# A nanobody at the surface of a NIPSNAP domain

A glutamate on a β-strand is the landmark of this site on a NIPSNAP domain-containing protein from Thermobacillus. Beside it lie a loop bearing tyrosine, proline and methionine, and a helix that mixes charged and hydrophobic side chains. The binder is a nanobody, numbered sequentially rather than by an antibody scheme.

Target sequence: MFICFAEYRIAEENRERYLELMARLRPSYPMVYLYEGTDQPGLFVEVWEAGTREEAERLRAMRLAPDSPWNPVNRLASGTVRMWMFHSV

Starting nanobody: EVQLQASGGGLVQAGGSLRLSCAASGSIRYVDSMAWYRQSPGKERELVAKSSILYTDYADSVKGRFTISNDAAKNTVDLQMNSLKPEDTAVYYCNADVKLRGAPIGTLYEVWGQGTQVTVSS

In silico complex, binder last:
């Protein structure tokens, strides 16, 4: 089992726009789980679940592609959005 | 419990068409992928077509002739098989990877349907 993990900050002035965008995107991406830091407001974590390494690699590539439907999320984030892949132990 | 129900097989002359359908039922949060596999006598089961949420994959031998499509609202997948050849004769199996309601993150459940015979006569 695999996951892709992304972590980024959303400035407070962009929070409403970010949450509206995520509400529009997430129905098409049921494998995505979204979290905010309990003690770190504005810090968001995306967890993308995948059944295989190949699927995880394809999800990561799509999420970070220049033409990704998720690119508007990247533009709202502080800094560059990166994504790491992890497997269950 | 998750179950797959497949239908649509039969006998057809070469050059003809068939449409297979597969429906997933049960306590499903979402379907990650649905696929069709086939197995001819004396051969290993092989992937024919797979529809994931983001991607569609086809075996080289069926590209341009077969089309997989899904209806996520109904948890169904169809395989439209055109320009059928005798070498397409096989038992066709529906397969799915599903997220069960309540399952831990990173846990997908694989399920197989019963086979349906497709026979293409010369």
């Amino acid at each position: 089992m695999f996951i892709c993990f992304a972590e980024y900050r959303i400035a407070e002035e962009n929070r409403e726009r970010y949450l509206e965008l995520m509400a529009r995107l997430r129905p098409s991406y049921p494998m995505v789980y979204l979290y905010e830091g309990t003690d770190q407001p504005g810090l968001f974590v995306e967890v993308w679940e995948a059944g295989t390494r190949e699927e995880a690699e394809r999800l990561r590539a799509m999420r970070l592609a220049p033409d990704s439907p998720w690119n508007p999320v990247n533009r709202l984030a502080s800094g560059t959005v990166r994504m790491w892949m992890f497997h269950s132990v | 419990e998750v179950q797959l129900q497949a239908s649509g097989g039969g006998l057809v002359q070469a050059g003809g068409s068939l449409r297979l359908s597969c429906a997933a039922s049960g306590s499903i949060r979402y379907v990650d992928s649905m696929a069709w596999y086939r197995q001819s006598p004396g051969k290993e089961r092989e992937l024919v077509a797979k529809s994931s949420i983001l991607y569609t994959d086809y075996a080289d031998s069926v590209k341009g002739r077969f089309t997989i499509s899904n209806d996520a609202a109904k948890n169904t997948v169809d395989l439209q098989m055109n320009s059928l050849k005798p070498e397409d004769t096989a038992v066709y199996y529906c397969n799915a990877d599903v997220k069960l309601r309540g399952a831990p993150i990173g846990t997908l459940y694989e399920v197989w349907g019963q086979g349906t015979q497709v026979t293409v006569s010369s």

No experiment stands behind the structures or outcomes described here; all are computed predictions.

The landmark, target Glu49, initially meets the binder's Tyr30 from CDR1 and Lys99 and Gly106 from CDR3. CDR2 covers the target's loop around Pro30 and its helix around Arg58. Each variant is built on, and compared with, the best design so far, called the current lead.

## Phenylalanine in place of Tyr55 and Pro104, serine in place of Gly106

The binder's Tyr55 rests on target Arg58 and hydrogen-bonds to its backbone. Pro104 grazes target Glu49, to which the Gly106 backbone makes a hydrogen bond. With all three mutations, predicted association is strongly disfavored relative to the starting design. No reliable pose emerges, so the loss cannot be traced to any one change.

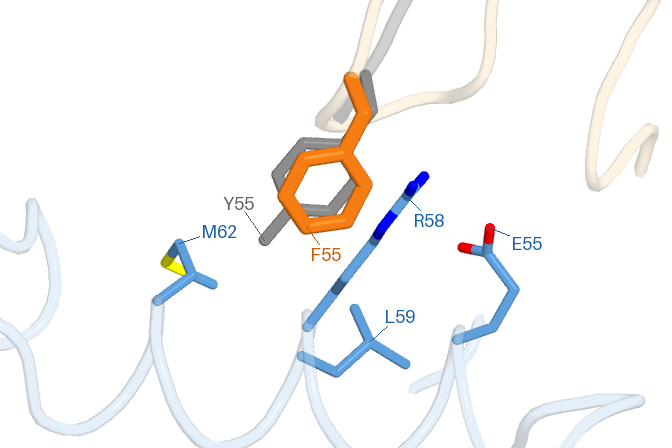
Phenylalanine in place of Tyr55 near target Glu55, Arg58, Leu59 and Met62, with the old side chain gray, the new one orange and target residues blue. Here and below, any dashes link polar atoms that lie close in one sampled model; the text counts only contacts that most of the models share.

## Phenylalanine in place of Tyr30, leucine in place of Ile105, isoleucine in place of Gly106

The binder's Tyr30 lies against target Pro30, Met31 and Glu49, hydrogen-bonding to the last, as the Gly106 backbone also does. Ile105 leans on target Tyr33. This variant is expected to bind far less avidly, and its placement is uncertain. Removing a hydroxyl and enlarging the glycine could each disturb the grip on target Glu49.

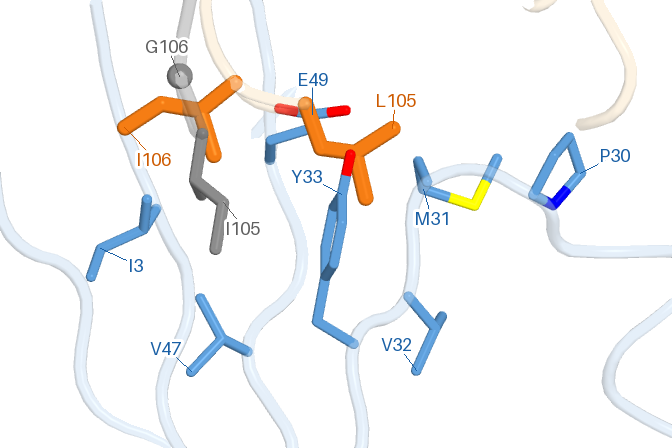
Leucine in place of Ile105 and isoleucine in place of Gly106, overlaid on the earlier pose near target Tyr33 and Glu49.

## Asparagine in place of Asp57

Asp57, in CDR2, forms a salt bridge with target Arg58. Given asparagine here, the binder is predicted to bind less readily. The amide finds no lasting partner, and since it is similar in size, the missing charge is the likely cause.

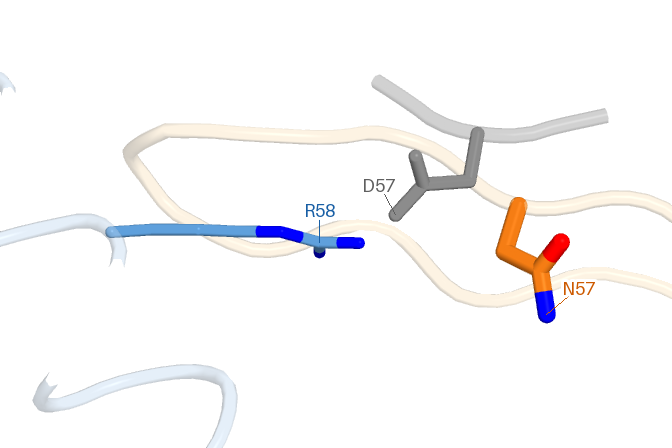
Asparagine in place of Asp57, with target Arg58.

## Alanine in place of Ser52, phenylalanine in place of Leu108

Ser52, in CDR2, has no persistent target contact, while Leu108, in CDR3, touches target Met1. Computed affinity improves, and this variant becomes the current lead.

Ala52 stays out of contact, but Phe108 settles against target Glu49, Ala50 and Gly51. The binder's Arg29 gains a salt bridge to target Glu49, while Asp57 loses its own. A flat ring plausibly suits the exposed backbone around such small residues, although neither mutation is tested alone.

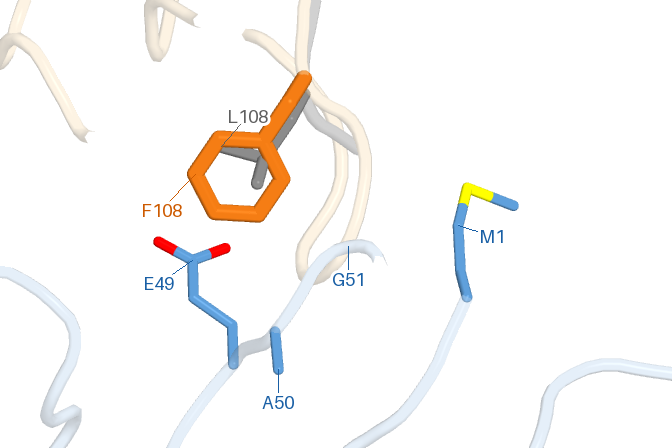
Phenylalanine in place of Leu108, with target Met1, Glu49, Ala50 and Gly51.

## Phenylalanine in place of Gly106

The binder's Gly106 holds target Glu49 through its backbone. In simulations, the phenylalanine variant binds far less favorably than the current lead and adopts no dependable pose. This single mutation suggests that the position lacks room for a ring, or needs glycine's backbone freedom.

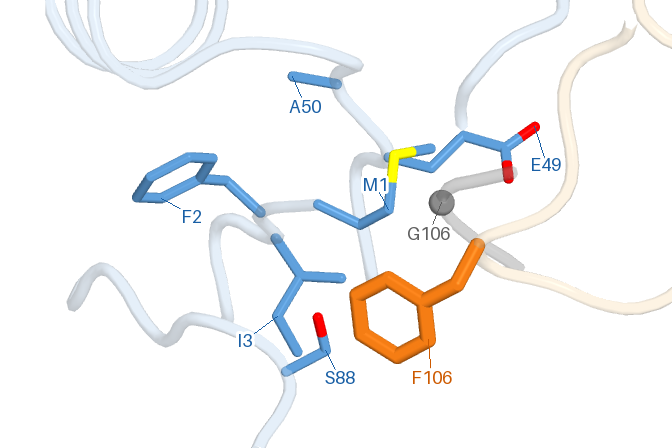
Phenylalanine in place of Gly106, near target Met1, Ile3 and Glu49.

## Asparagine in place of Asp32

Asp32, in CDR1, makes no lasting contact in the current lead, though it began near target Glu55. With asparagine, predicted association is favored, and the mutation is carried forward.

Asn32 only brushes target Glu55, so relief of charge repulsion is a likelier explanation than new contact. The gain comes even as the binder's Asp97 nears that glutamate and Tyr55 loses a hydrogen bond to it.

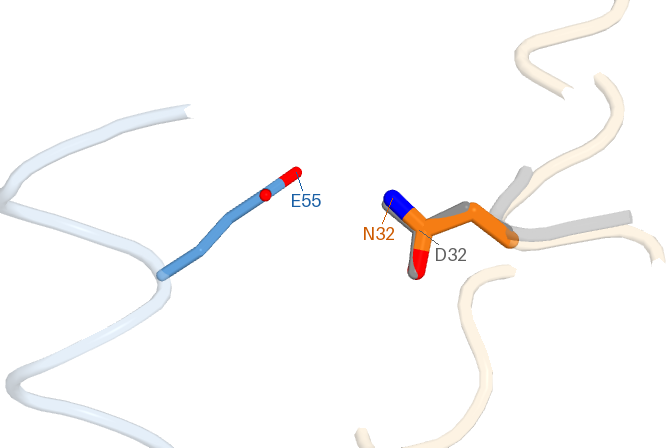
Asparagine in place of Asp32, with target Glu55.

## Phenylalanine in place of Asn32

The binder's Asn32 sits in light contact with target Glu55. With phenylalanine, the binder is expected to bind less avidly. The ring packs against target Met31 and Glu55, and the binder's Tyr55 regains its hydrogen bond. These additions do not explain the decline, but covering a carboxylate with a nonpolar ring may be costly.

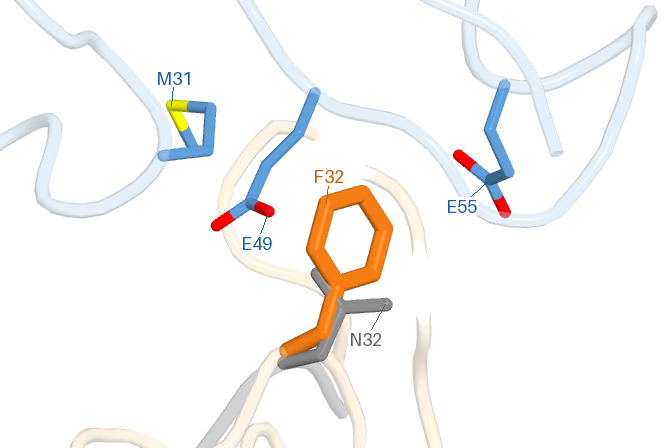
Phenylalanine in place of Asn32, with target Met31, Glu49 and Glu55.

## Valine in place of Leu54, arginine in place of Pro104, lysine in place of Thr107

Leu54, in CDR2, occupies a hydrophobic patch of target Tyr29, Leu59 and Met62. Pro104 and Thr107, in CDR3, skim target Glu49. The binder is now predicted to bind more readily, and all three mutations pass into the current lead.

Val54 keeps the same partners, while Arg104 and Lys107 make only glancing contact. The binder's Asp57 recovers its salt bridge to target Arg58, though it also nears target Glu54, and Arg29 stops packing on target Tyr33. Extra positive charge near target Glu49 may help, but the contributions cannot be separated.

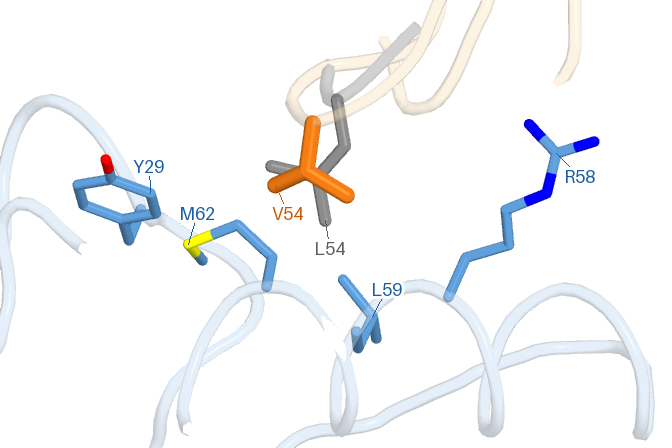
Valine in place of Leu54, with target Tyr29, Arg58, Leu59 and Met62.

## Aspartate in place of Tyr55

The binder's Tyr55 lies against target Arg58. With aspartate, computed affinity is diminished. Asp55 forms a salt bridge to that arginine, but the binder's Asp57 loses its own, Val54 leaves target Tyr29, and Lys50 comes near the arginine's like charge. Trading one salt bridge for another apparently fails to repay the lost ring.

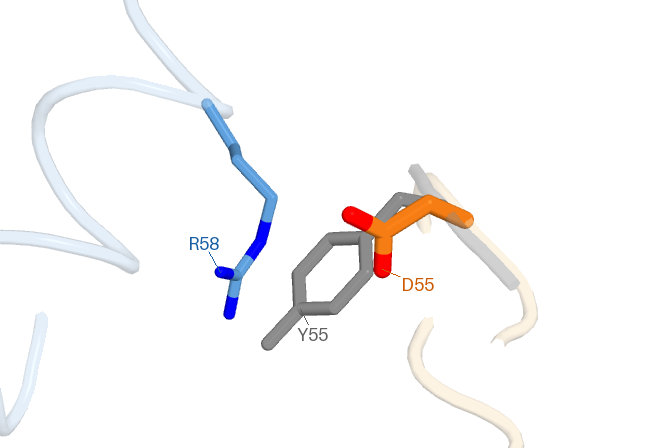
Aspartate in place of Tyr55, with target Arg58.

## Tyrosine in place of Gly106

The binder's Gly106 still meets target Glu49 by a backbone hydrogen bond. In simulations, the tyrosine variant binds much less favorably. The bond survives and the ring reaches target Met1, Ile3 and Glu49, but the binder's Lys99 stops packing against that glutamate. The ring may win its contacts by straining the loop.

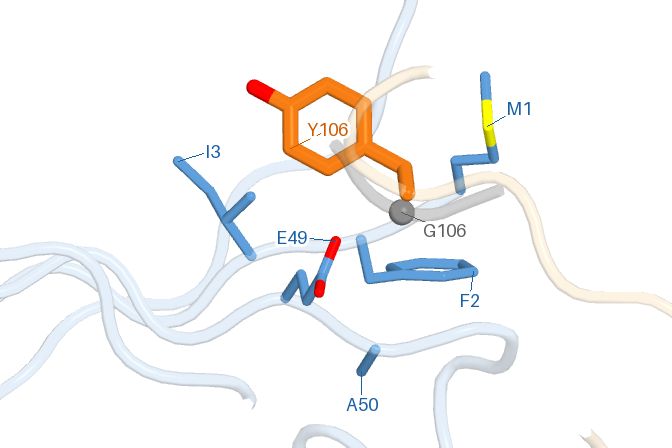
Tyrosine in place of Gly106, near target Met1, Ile3 and Glu49.

## Glycine in place of Asn32

In the current lead, the binder's Asn32 hydrogen-bonds to target Glu55. With glycine, predicted association is on par, and the lead keeps asparagine. Gly32 makes no steady contact, but the binder's Lys50 and Tyr55 engage the glutamate instead. The amide's bond therefore seems replaceable, consistent with charge removal being the earlier benefit.

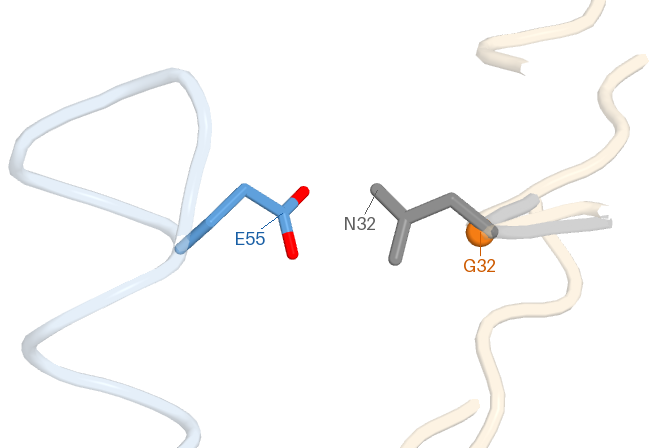
Glycine in place of Asn32, with target Glu55.

## Phenylalanine in place of Gly106, on the updated lead

The backbone bond from Gly106 to target Glu49 now sits between the binder's Arg104 and Lys107. With phenylalanine, the binder is again expected to bind far less avidly. This time a pose forms, with the bond intact and the ring against target Met1, Ile3, Val47 and Glu49. As with tyrosine, the binder's Lys99 loses its packing, pointing to bulk rather than the hydroxyl as the problem.

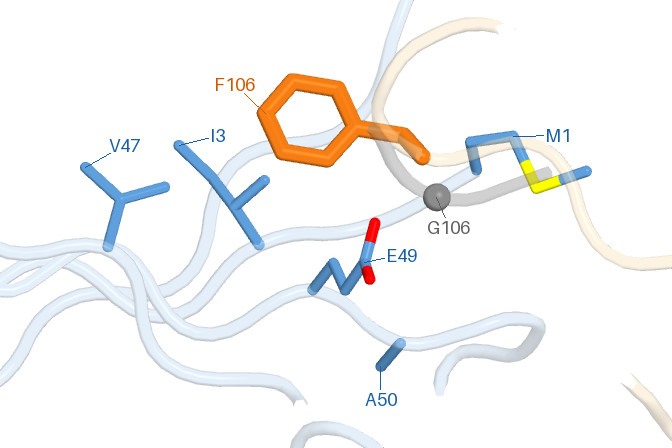
Phenylalanine in place of Gly106, near target Met1, Ile3, Val47 and Glu49.

## Isoleucine in place of Val54, methionine in place of Arg104

The binder's Val54 contacts target Tyr29, Leu59 and Met62, while Arg104 grazes target Glu49. The variant is predicted to bind about as readily as before, and the current lead stands. Ile54 additionally reaches target Arg58, Met104 remains peripheral, and the binder's Lys107 settles on target Met1. Unless the mutations offset each other, position 54 tolerates either aliphatic side chain and position 104 needs no charge.

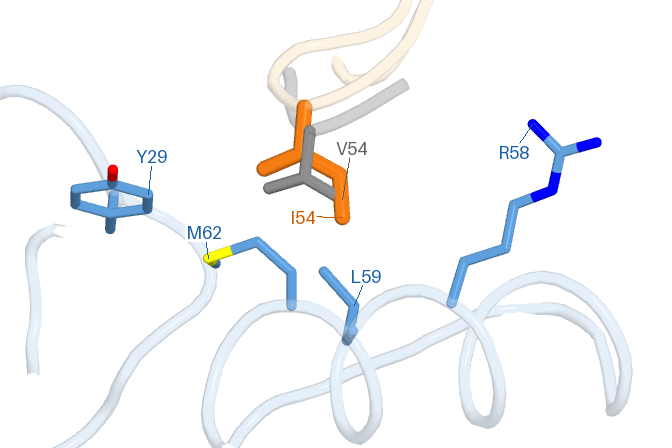
Isoleucine in place of Val54, with target Tyr29, Arg58, Leu59 and Met62.

## Aspartate in place of Gly106, arginine in place of Phe108

The binder's Gly106 bonds to target Glu49, and Phe108 covers target Glu49, Ala50 and Gly51. Computed affinity falls steeply.

Asp106 touches target Met1 but loses the backbone bond, and Arg108 trades packing for a salt bridge with target Glu55. The binder's Arg29 loses its links to target Pro30 and Glu49, and Lys99 its packing. Charge repulsion and the missing ring could both contribute.

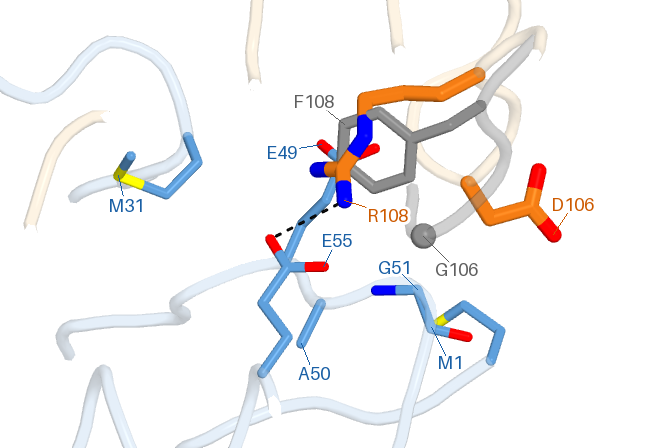
Aspartate in place of Gly106 and arginine in place of Phe108, near target Met1, Glu49 and Glu55.

## Phenylalanine in place of Tyr55, asparagine in place of Lys99

The binder's Tyr55 rests on target Arg58, while Lys99 both packs and pairs its charge with target Glu49. In simulations, this variant binds far less favorably. Phe55 preserves the packing, but Asn99 scarcely reaches the glutamate, and a new salt bridge from the binder's Lys50 to target Glu55 does not compensate. Losing the lysine is the likelier cause, though it is not isolated.

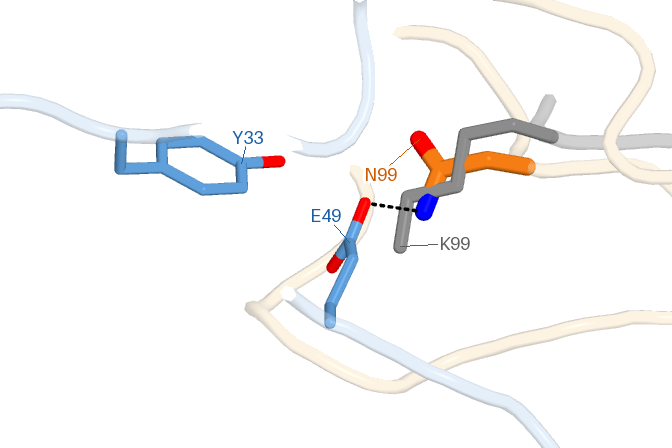
Asparagine in place of Lys99, with target Tyr33 and Glu49.

## Glycine in place of Ile53, phenylalanine in place of Asp57, leucine in place of Gly106

The binder's Ile53 sits on target Pro30 and Met31, Asp57 pairs with target Arg58 near Glu54, and Gly106 bonds to target Glu49. Predicted association is strongly disfavored, with no trustworthy pose. Earlier variants make positions 57 and 106 both suspect, so the cost of removing Ile53 is unknown.

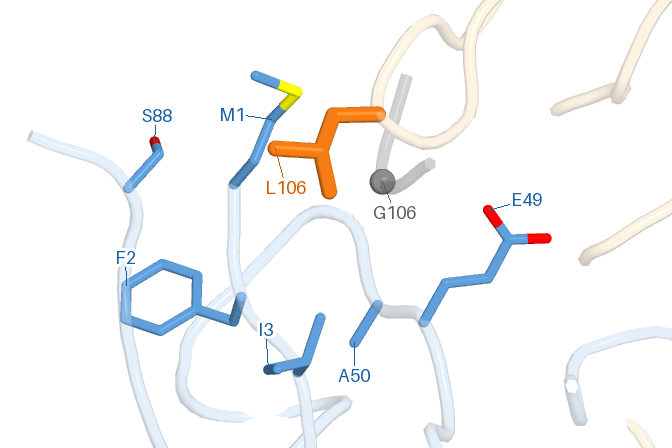
Leucine in place of Gly106, overlaid on the earlier pose near target Met1, Ile3 and Glu49.

## Tyrosine in place of Asn32, glutamine in place of Ile53, asparagine in place of Ile105

The binder's Asn32 bonds to target Glu55, Ile53 covers target Pro30 and Met31, and Ile105 touches target Tyr33. This variant is expected to bind much less avidly, and no convincing pose forms. Turning two hydrophobic contacts polar may be responsible, as may the ring at position 32.

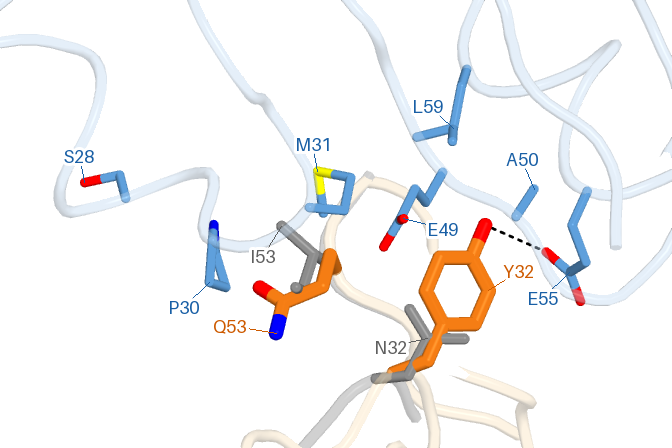
Tyrosine in place of Asn32 and glutamine in place of Ile53, near target Pro30, Met31 and Glu55.

## What the target asks of a binder

The best design carries Asn32, Ala52, Val54, Arg104, Lys107 and Phe108. It is predicted to bind far better than the starting nanobody, with a confidently modelled interface.

Final nanobody: EVQLQASGGGLVQAGGSLRLSCAASGSIRYVNSMAWYRQSPGKERELVAKSAIVYTDYADSVKGRFTISNDAAKNTVDLQMNSLKPEDTAVYYCNADVKLRGARIGKFYEVWGQGTQVTVSS

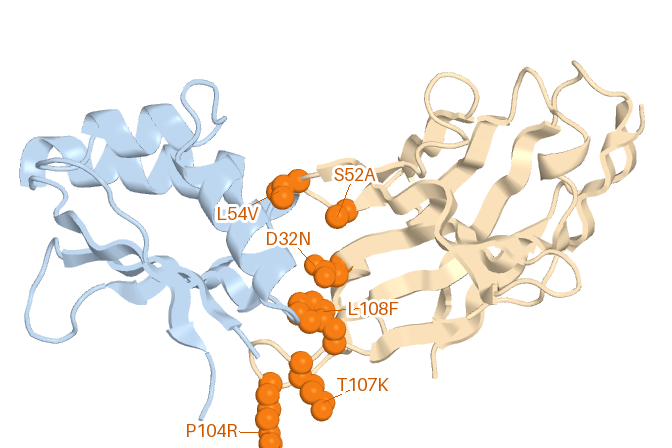
The final complex, with the target pale blue, the binder pale orange and side chains that differ from the start as orange spheres.

The predictions favor surrounding target Glu49 with positive charge from the binder's Arg29 and Lys99, hydrogen bonds from Tyr30 and the Gly106 backbone, and the ring of Phe108. The clearest preference is for glycine at position 106, since every variant that replaces it fares far worse.

Elsewhere they favor aliphatic side chains at binder positions 53, 54 and 105, against the target's Pro30 and Met31, its Tyr29, Leu59 and Met62 patch, and its Tyr33, respectively, though none is varied alone. Target Arg58 is best met by the binder's Tyr55 ring and Asp57 carboxylate together, and target Glu55 by a small, neutral residue at binder position 32.

The predictions argue against an acid or a ring at position 32, an acid in place of Tyr55, neutralizing Asp57, and adding a side chain at position 106, however many contacts it offers.